# Editing a nanobody against an Aquimarina collagen-like protein

The target is a collagen-like protein from Aquimarina, possibly a single domain of it: MKKIFTLLCITTFMLTSCSNDDDTDFDTIGQSFEVDNVDFIGPEFAVNIPFPAGVEVFDADVVLVYRLEEVVNGNDVWEPLPTPLIILDSGGELTYRFNFTLNDVDILLDTPDIGLVGTNFTDNQVFRIVIVPSRFAQDSKIDFSDINAVQSALKLDF

The starting binder is a nanobody (VHH), numbered sequentially along its chain: QVQLVESGGGLVQAGGSLRLSCAVSGRTVGPSVMGWFRQAPGKEREFVATIDVRKGEPLYADSVKGRFTISRDTAKNMVFLQMNSLKIEDTALYYCAVALVYLESGLPSPEYYDYWGQGTQVTVSS

Backbone model:
């Protein structure tokens, strides 16, 4: 009687402990969100995007920004920011760049002559923002210019 | 400043239909998500339906699935809620809401939305 009771208690505690010790840190993987319908309006041609509820940025995190460049056969083509210099058929030139704080992201359209920049670059732009924990930001195996590689490595849902 | 103006509410008999409309105006950053919430007296504001503006993908609360259809007109910056087979339980103040960013986990949560309309009353009678 006592030996059976003792064995049952030990087994119960081990099973309960194993089940209750599953506090693996699922939430250390990156966070992401998308901003649609972004219009760049003068005189600054800049947009401030606060982090939404449910997204938290820590001091050591890195923020990445991608622009939807085009959709090809239903596939989104994403370009990392800062973009290289974009040269237009009009002779216009522009770049997209960003900066961030713990609270927001600013996305900026820089051009010497806004009159040469068409509405397909100033209107209805789409960006994806990815918050990368510092330990993943130092991983040289992750190609941060490729949003699909980042999405896979950080298990992001878009 | 963003303004949301709902219309199309009213009194309807059970089994009837209404179509709600919401027009969004006023800012340089348009919404990534448009949606409808409702609040009955003495209850918290509850999720009804949302639509992803870019891809047009809808999400519905289980209580309205199959009866309500959300749609949008991107050229006019409008969202619509077609409500069919209305029940007395659908009686509520219906709010249009928009979120400037798309975050899938936030879609059913009222706190995720940045701007709200004043609401339009829907009353379903027996």
């Amino acid at each position: 009687m006592k030996k059976i009771f003792t064995l049952l208690c030990i087994t119960t505690f081990m099973l309960t402990s194993c089940s209750n010790d599953d506090d693996t840190d699922f939430d250390t993987i990156g966070q992401s969100f998308e901003v649609d319908n972004v219009d760049f309006i003068g005189p600054e041609f800049a947009v401030n995007i606060p982090f939404p509820a449910g997204v938290e940025v820590f001091d050591a995190d890195v923020v990445l920004v991608y622009r939807l460049e085009e959709v090809v056969n239903g596939n989104d083509v994403w370009e990392p920011l800062p973009t290289p210099l974009i040269i237009l058929d009009s002779g216009g030139e522009l770049t997209y760049r960003f900066n961030f704080t713990l609270n927001d992201v600013d996305i900026l359209l820089d051009t010497p002559d806004i009159g040469l920049v068409g509405t397909n670059f100033t209107d209805n732009q789409v960006f994806r923002i990815v918050i990368v924990p510092s330990r993943f930001a130092q991983d040289s195996k992750i190609d941060f210019s490729d949003i699909n590689a980042v999405q896979s490595a950080l298990k992001l849902d878009f | 400043q963003v303004q949301l103006v709902e219309s199309g509410g009213g009194l309807v008999q059970a089994g009837g239909s209404l179509r709600l409309s919401c027009a969004v105006s006023g800012r340089t950053v348009g919404p990534s998500v448009m949606g409808w919430f409702r609040q009955a007296p003495g209850k918290e504001r509850e999720f009804v339906a949302t639509i992803d503006v870019r891809k047009g993908e809808p999400l519905y609360a289980d209580s309205v699935k199959g009866r309500f259809t959300i749609s949008r007109d991107t050229a006019k910056n409008m969202v619509f809620l077609q409500m069919n087979s209305l029940k007395i339980e659908d009686t509520a103040l219906y709010y249009c809401a928009v979120a400037l960013v798309y975050l899938e986990s936030g879609l059913p949560s009222p706190e995720y939305y940045d701007y709200w309309g004043q609401g339009t009353q829907v009353t379903v009678s027996s």

All structures and outcomes here are computed predictions, and no affinity has been measured.

## R54K

The R54K mutant is predicted to bind far more weakly than the incumbent, which is the starting design. Binder R54, in CDR2, forms salt bridges with target E34, D36 and D76 and lies against D36, L68 and V126, close to the like-charged R128. With lysine, the complex has no reliable modelled arrangement. The charge is preserved, so the acidic cluster probably needs the reach and broad hydrogen-bonding edge of a guanidinium group.

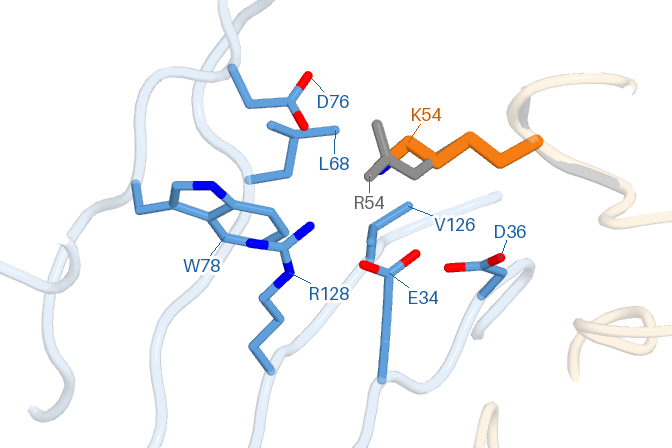
R54K overlaid on the earlier pose, with the old side chain gray, the new one orange, and target residues including E34, D36 and D76 blue. These views use one predicted model apiece and draw its polar contacts as dashes; a bond that most other predictions lack is treated as absent in the text.

## K55R

With K55R, binding is expected to stay level with the incumbent. The CDR2 lysine pairs with target D76, whereas arginine pairs with E34, and both sit near target R128. Trading one acidic partner for another apparently gains nothing, and lysine stays.

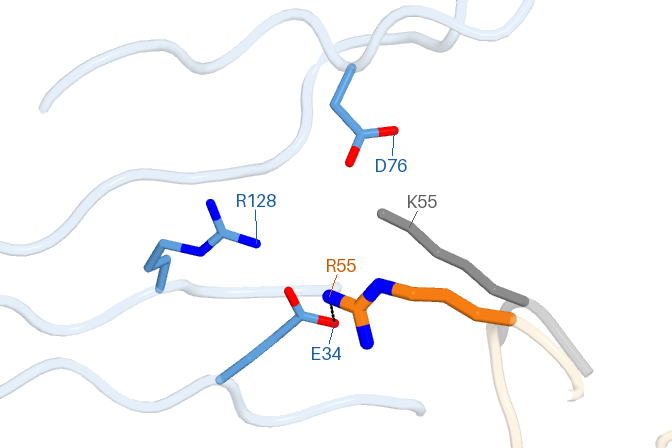
K55R with target E34, D76 and R128.

## T28V+R54N

The binder receives T28V+R54N, and the predicted result is a steep decline in binding. In the incumbent, the backbone of T28 in CDR1 hydrogen-bonds to that of target D39, but the mutant cannot be placed on the target with confidence. Asparagine is too short and lacks the charge to reproduce the salt bridges of R54. That makes it the likelier cause, although the edits are not separated.

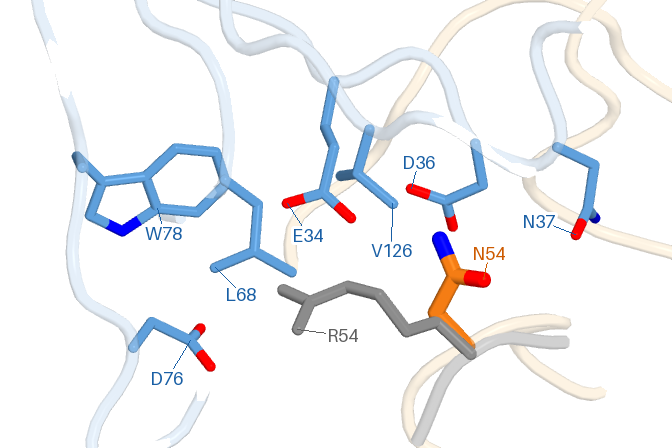
R54N overlaid on the earlier pose, with target E34, D36, L68 and D76.

## D52S

In the modelled complex, the D52S mutant binds more favorably than the incumbent. Binder D52, in CDR2, holds a carboxylate close to that of target D36, while serine makes no lasting contact. The benefit plausibly comes from removing repulsion beside the acidic cluster that R54 engages. It survives a new approach between like charges, binder E104 and target D157. D52S is carried forward.

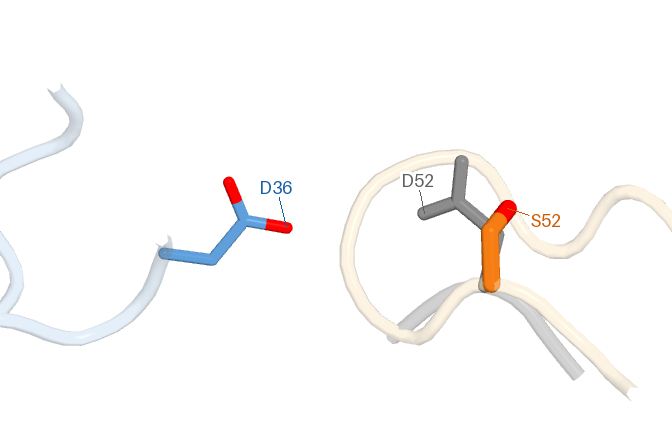
D52S with target D36.

## L103F

The L103F mutant is predicted to bind on par with the incumbent. Binder L103, in CDR3, rests on a hydrophobic patch of target F33, P52 and V55. Phenylalanine keeps these partners and also reaches target G54. The patch seems to accommodate a larger nonpolar group without rewarding it, so leucine remains.

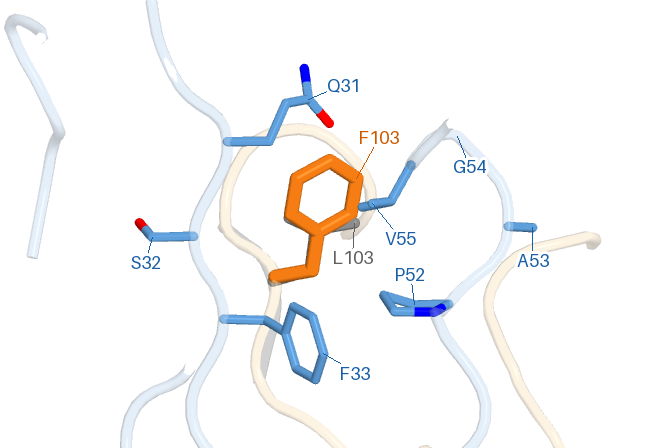
L103F with target F33, P52, G54 and V55.

## K55R+A99R

Once K55R+A99R is introduced, binding is expected to hold steady. Binder R55 again exchanges target D76 for E34, and position 99 in CDR3 has no persistent target contact as either alanine or arginine. Elsewhere, binder T28 settles against target I41 and binder Y112 against target A53, to no net advantage. Extra positive charge without a partner seems to do little, and neither edit is kept.

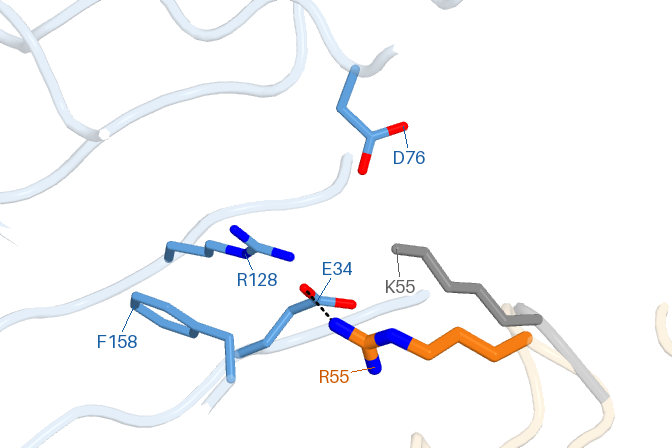
K55R with target E34, D76, R128 and F158.

## D114Y

The edit D114Y brings a large predicted loss of binding. Neither aspartate nor tyrosine at this CDR3 position touches the target consistently, so the contacts do not explain the result. The aspartate may help support the loop's conformation, but that is conjecture.

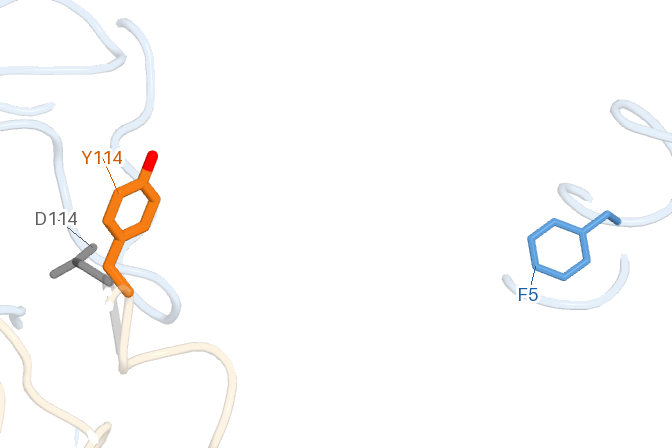
D114Y with target F5.

## E104P+Y112F

Modelled with the target, the E104P+Y112F mutant binds more favorably than the incumbent. Both edits lie in CDR3. Binder E104 sits near the like-charged target D157, which proline only grazes. Binder Y112 has no stable contact, whereas phenylalanine lies against target P52. Relief of repulsion, a stiffer loop and added nonpolar contact could all contribute, and this comparison cannot apportion the credit. Both edits join D52S in the incumbent.

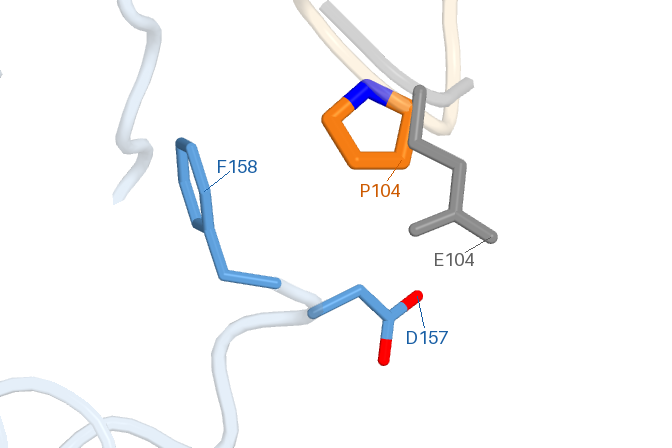
E104P with target D157 and F158.

## R54G+Y102D

The R54G+Y102D mutant is predicted to bind much more weakly than the incumbent, and no dependable binding geometry emerges. Glycine removes the entire side chain that engages the acidic cluster. Binder Y102, in CDR3, makes a backbone hydrogen bond with target E34 and leans on E34 and F158. Aspartate would replace its ring with a negative charge beside that glutamate. Either edit could account for the loss.

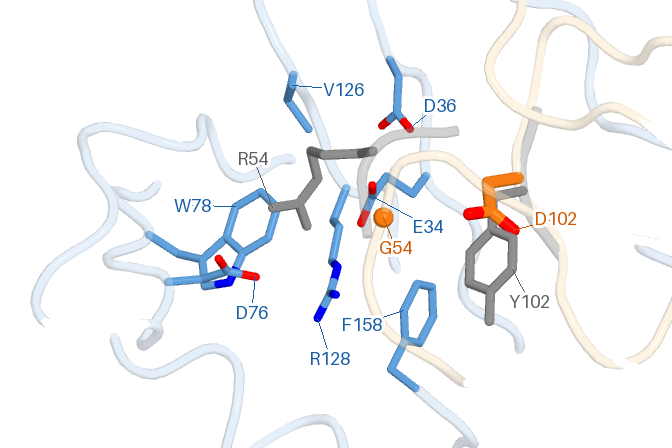
R54G+Y102D overlaid on the earlier pose, with target E34, D36, D76 and F158.

## L103P

With L103P, binding is expected to decrease relative to the incumbent. Where leucine covers target F33, P52 and V55, proline merely brushes F33, and binder F112 also leaves target P52. CDR1 picks up backbone hydrogen bonds to target D39 and N37 and a contact with V47, but these do not compensate. Since phenylalanine is tolerated, position 103 probably needs a hydrophobic side chain long enough to reach across the patch.

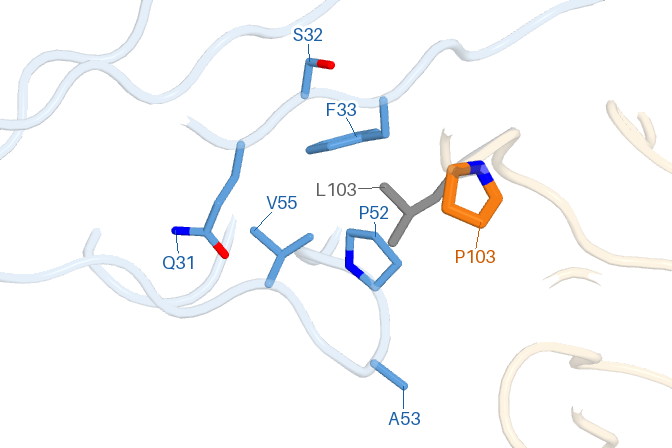
L103P with target F33, P52 and V55.

## S32K

The binder takes S32K, and the predicted outcome is a sharp drop in binding. Binder S32, in CDR1, sits against target D36 and hydrogen-bonds to its backbone. A lysine might look attractive beside an aspartate, yet the mutant finds no well-defined position on the target. The site probably suits a short hydroxyl-bearing side chain and has little room for a long one.

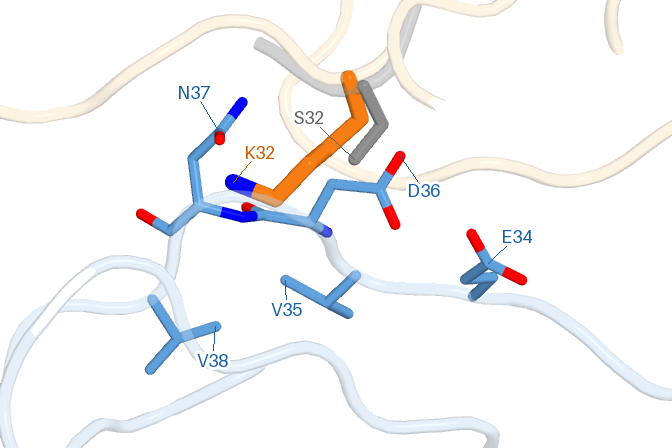
S32K overlaid on the earlier pose, with target V35, D36 and N37.

## S32A+L100Y

In the computed complex, the S32A+L100Y mutant binds far less favorably than the incumbent. Alanine still touches target D36 but cannot make the serine's hydrogen bond. Binder L100, in CDR3, skims target E34, V35 and D36, while tyrosine skims only V35. Binder V29 and G30 gain contacts with target N37, and binder F112 loses target P52. The missing hydroxyl and the bulky ring are both plausible causes, and neither is isolated.

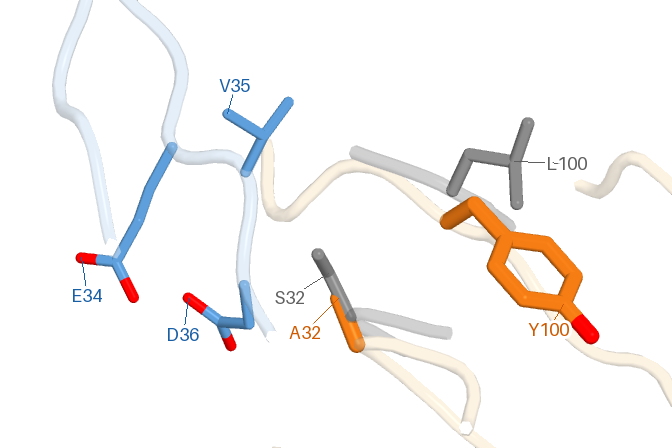
S32A+L100Y with target E34, V35 and D36.

## R54H

The R54H mutant is predicted to bind far more weakly than the incumbent. Its placement on the target is uncertain, as with the earlier replacements of this arginine. Histidine offers a flat, nitrogen-bearing group, but it is shorter and mostly neutral, so it is unlikely to bridge target E34, D36 and D76.

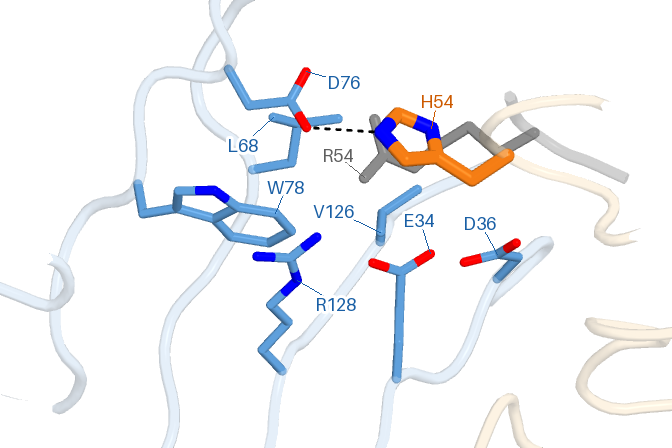
R54H with target E34, D36, D76 and neighboring residues.

## S32L

Once S32L is made, binding is expected to fall well below that of the incumbent, and the model settles on no trustworthy complex. Leucine adds bulk and cannot hydrogen-bond through its side chain to the backbone of target D36. Charged and nonpolar replacements both fare badly, which suggests that the small size and hydroxyl of serine are what matter.

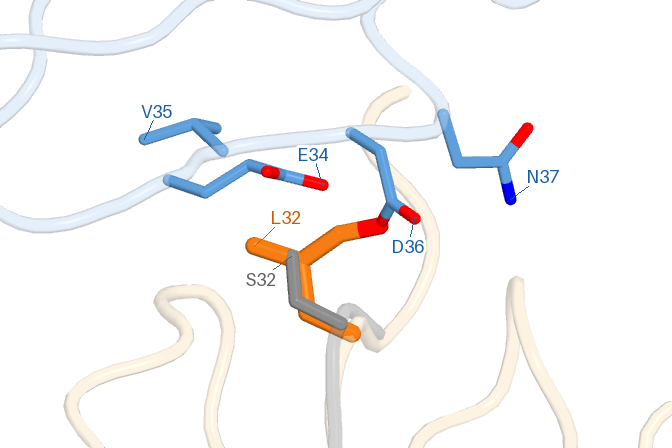
S32L with target V35, D36 and N37.

## R54P+F112L

The pair R54P+F112L gives a severe predicted decline in binding, with no credible docked arrangement. Proline cannot supply the arginine's salt bridges and constrains the CDR2 backbone, while leucine replaces the ring that rests on target P52. Given the other results at position 54, losing arginine is probably sufficient, so little can be concluded about F112L.

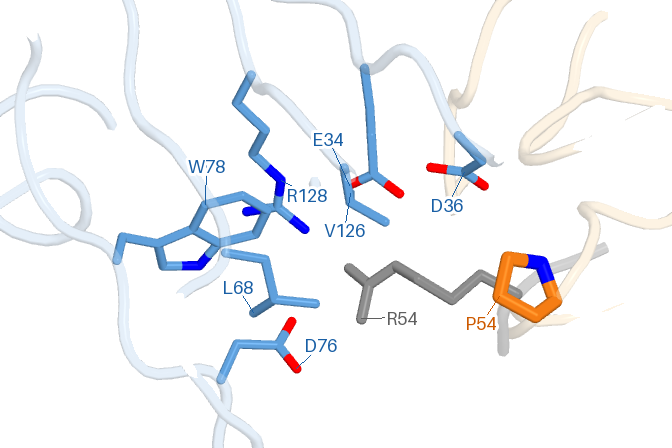
R54P overlaid on the earlier pose, with target E34, D36, L68 and D76.

## P104S

In the modelled complex, the P104S mutant binds less favorably than the incumbent. Serine hydrogen-bonds to the backbone of target D157, which proline hardly contacts, and binder G30 gains a backbone hydrogen bond with target N37. The contacts alone would therefore suggest the opposite result. Since serine is also uncharged, proline seems to do more than remove the original glutamate, perhaps by holding CDR3 in a suitable shape.

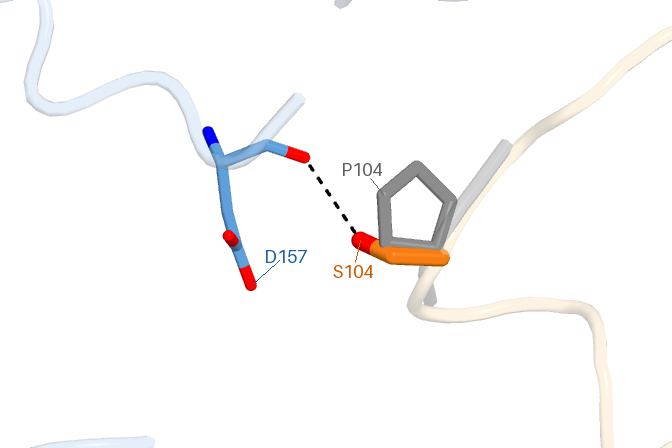
P104S with target D157.

## L100V

The L100V mutant is predicted to bind more strongly than the incumbent. Leucine lightly contacts target E34, V35 and D36, and valine keeps only the glancing contacts with V35 and D36. The gains appear in CDR1, where binder V29 meets target V47 and the backbone of binder G30 hydrogen-bonds to those of target D36 and N37. A smaller side chain may let the neighboring loop seat more closely. L100V is carried forward.

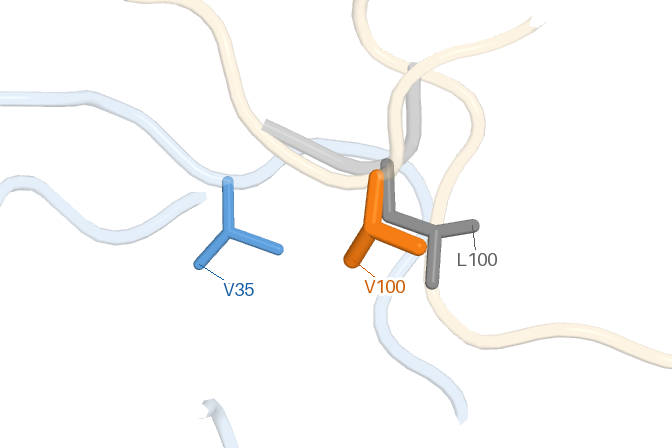
L100V with target V35.

## F112Y

With F112Y, which restores the original tyrosine, binding is expected to stay level with the incumbent. Either ring lies against target P52, and binder P104 gains a contact with target F158. The hydroxyl seems immaterial in this background, hinting that E104P supplied most of the earlier joint gain. Phenylalanine stays.

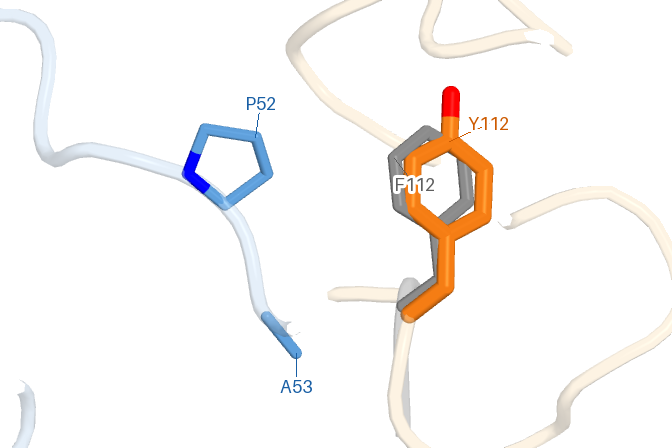
F112Y with target P52 and A53.

## D52S+L100V+E104P+Y112F

The best design overall carries D52S+L100V+E104P+Y112F. It is predicted to bind far better than the starting nanobody, with a confidently modelled interface.

Its sequence is: QVQLVESGGGLVQAGGSLRLSCAVSGRTVGPSVMGWFRQAPGKEREFVATISVRKGEPLYADSVKGRFTISRDTAKNMVFLQMNSLKIEDTALYYCAVAVVYLPSGLPSPEFYDYWGQGTQVTVSS

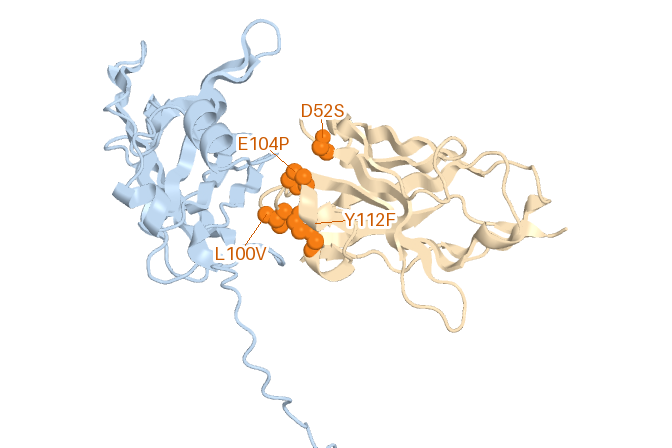
The whole final complex, with the target pale blue, the binder pale orange and the side chains that differ from the start as orange spheres.

## What this target wants from a binder

The predictions favor arginine at binder position 54, spanning target E34, D36 and D76 and lying against L68 and V126. Every mutant lacking it fares far worse, even the one with lysine. Position 55 accepts either lysine or arginine, while position 52 does better with serine than with an acid facing target D36.

In CDR1, the models favor serine at 32, hydrogen-bonded to the backbone of target D36. Binder G30 and P31 add backbone hydrogen bonds around target D36 and N37, and binder V29 covers target V47.

In CDR3, the favored design presents nonpolar side chains to target F33, P52 and V55. Binder V101 contributes here, position 103 takes leucine or phenylalanine, and position 112 takes phenylalanine or tyrosine. Binder Y102 pairs with the backbone of target E34 and rests on F158, and binder E111 touches target A53. Valine at 100 and proline at 104 are preferred despite making little contact themselves.

The predictions argue against replacing R54, enlarging S32, putting proline at 103, exchanging D114 for tyrosine, or placing acids beside the target's carboxylates. They also give little reason to pursue extra contacts for their own sake, since several mutants gain contacts with no improvement in computed binding.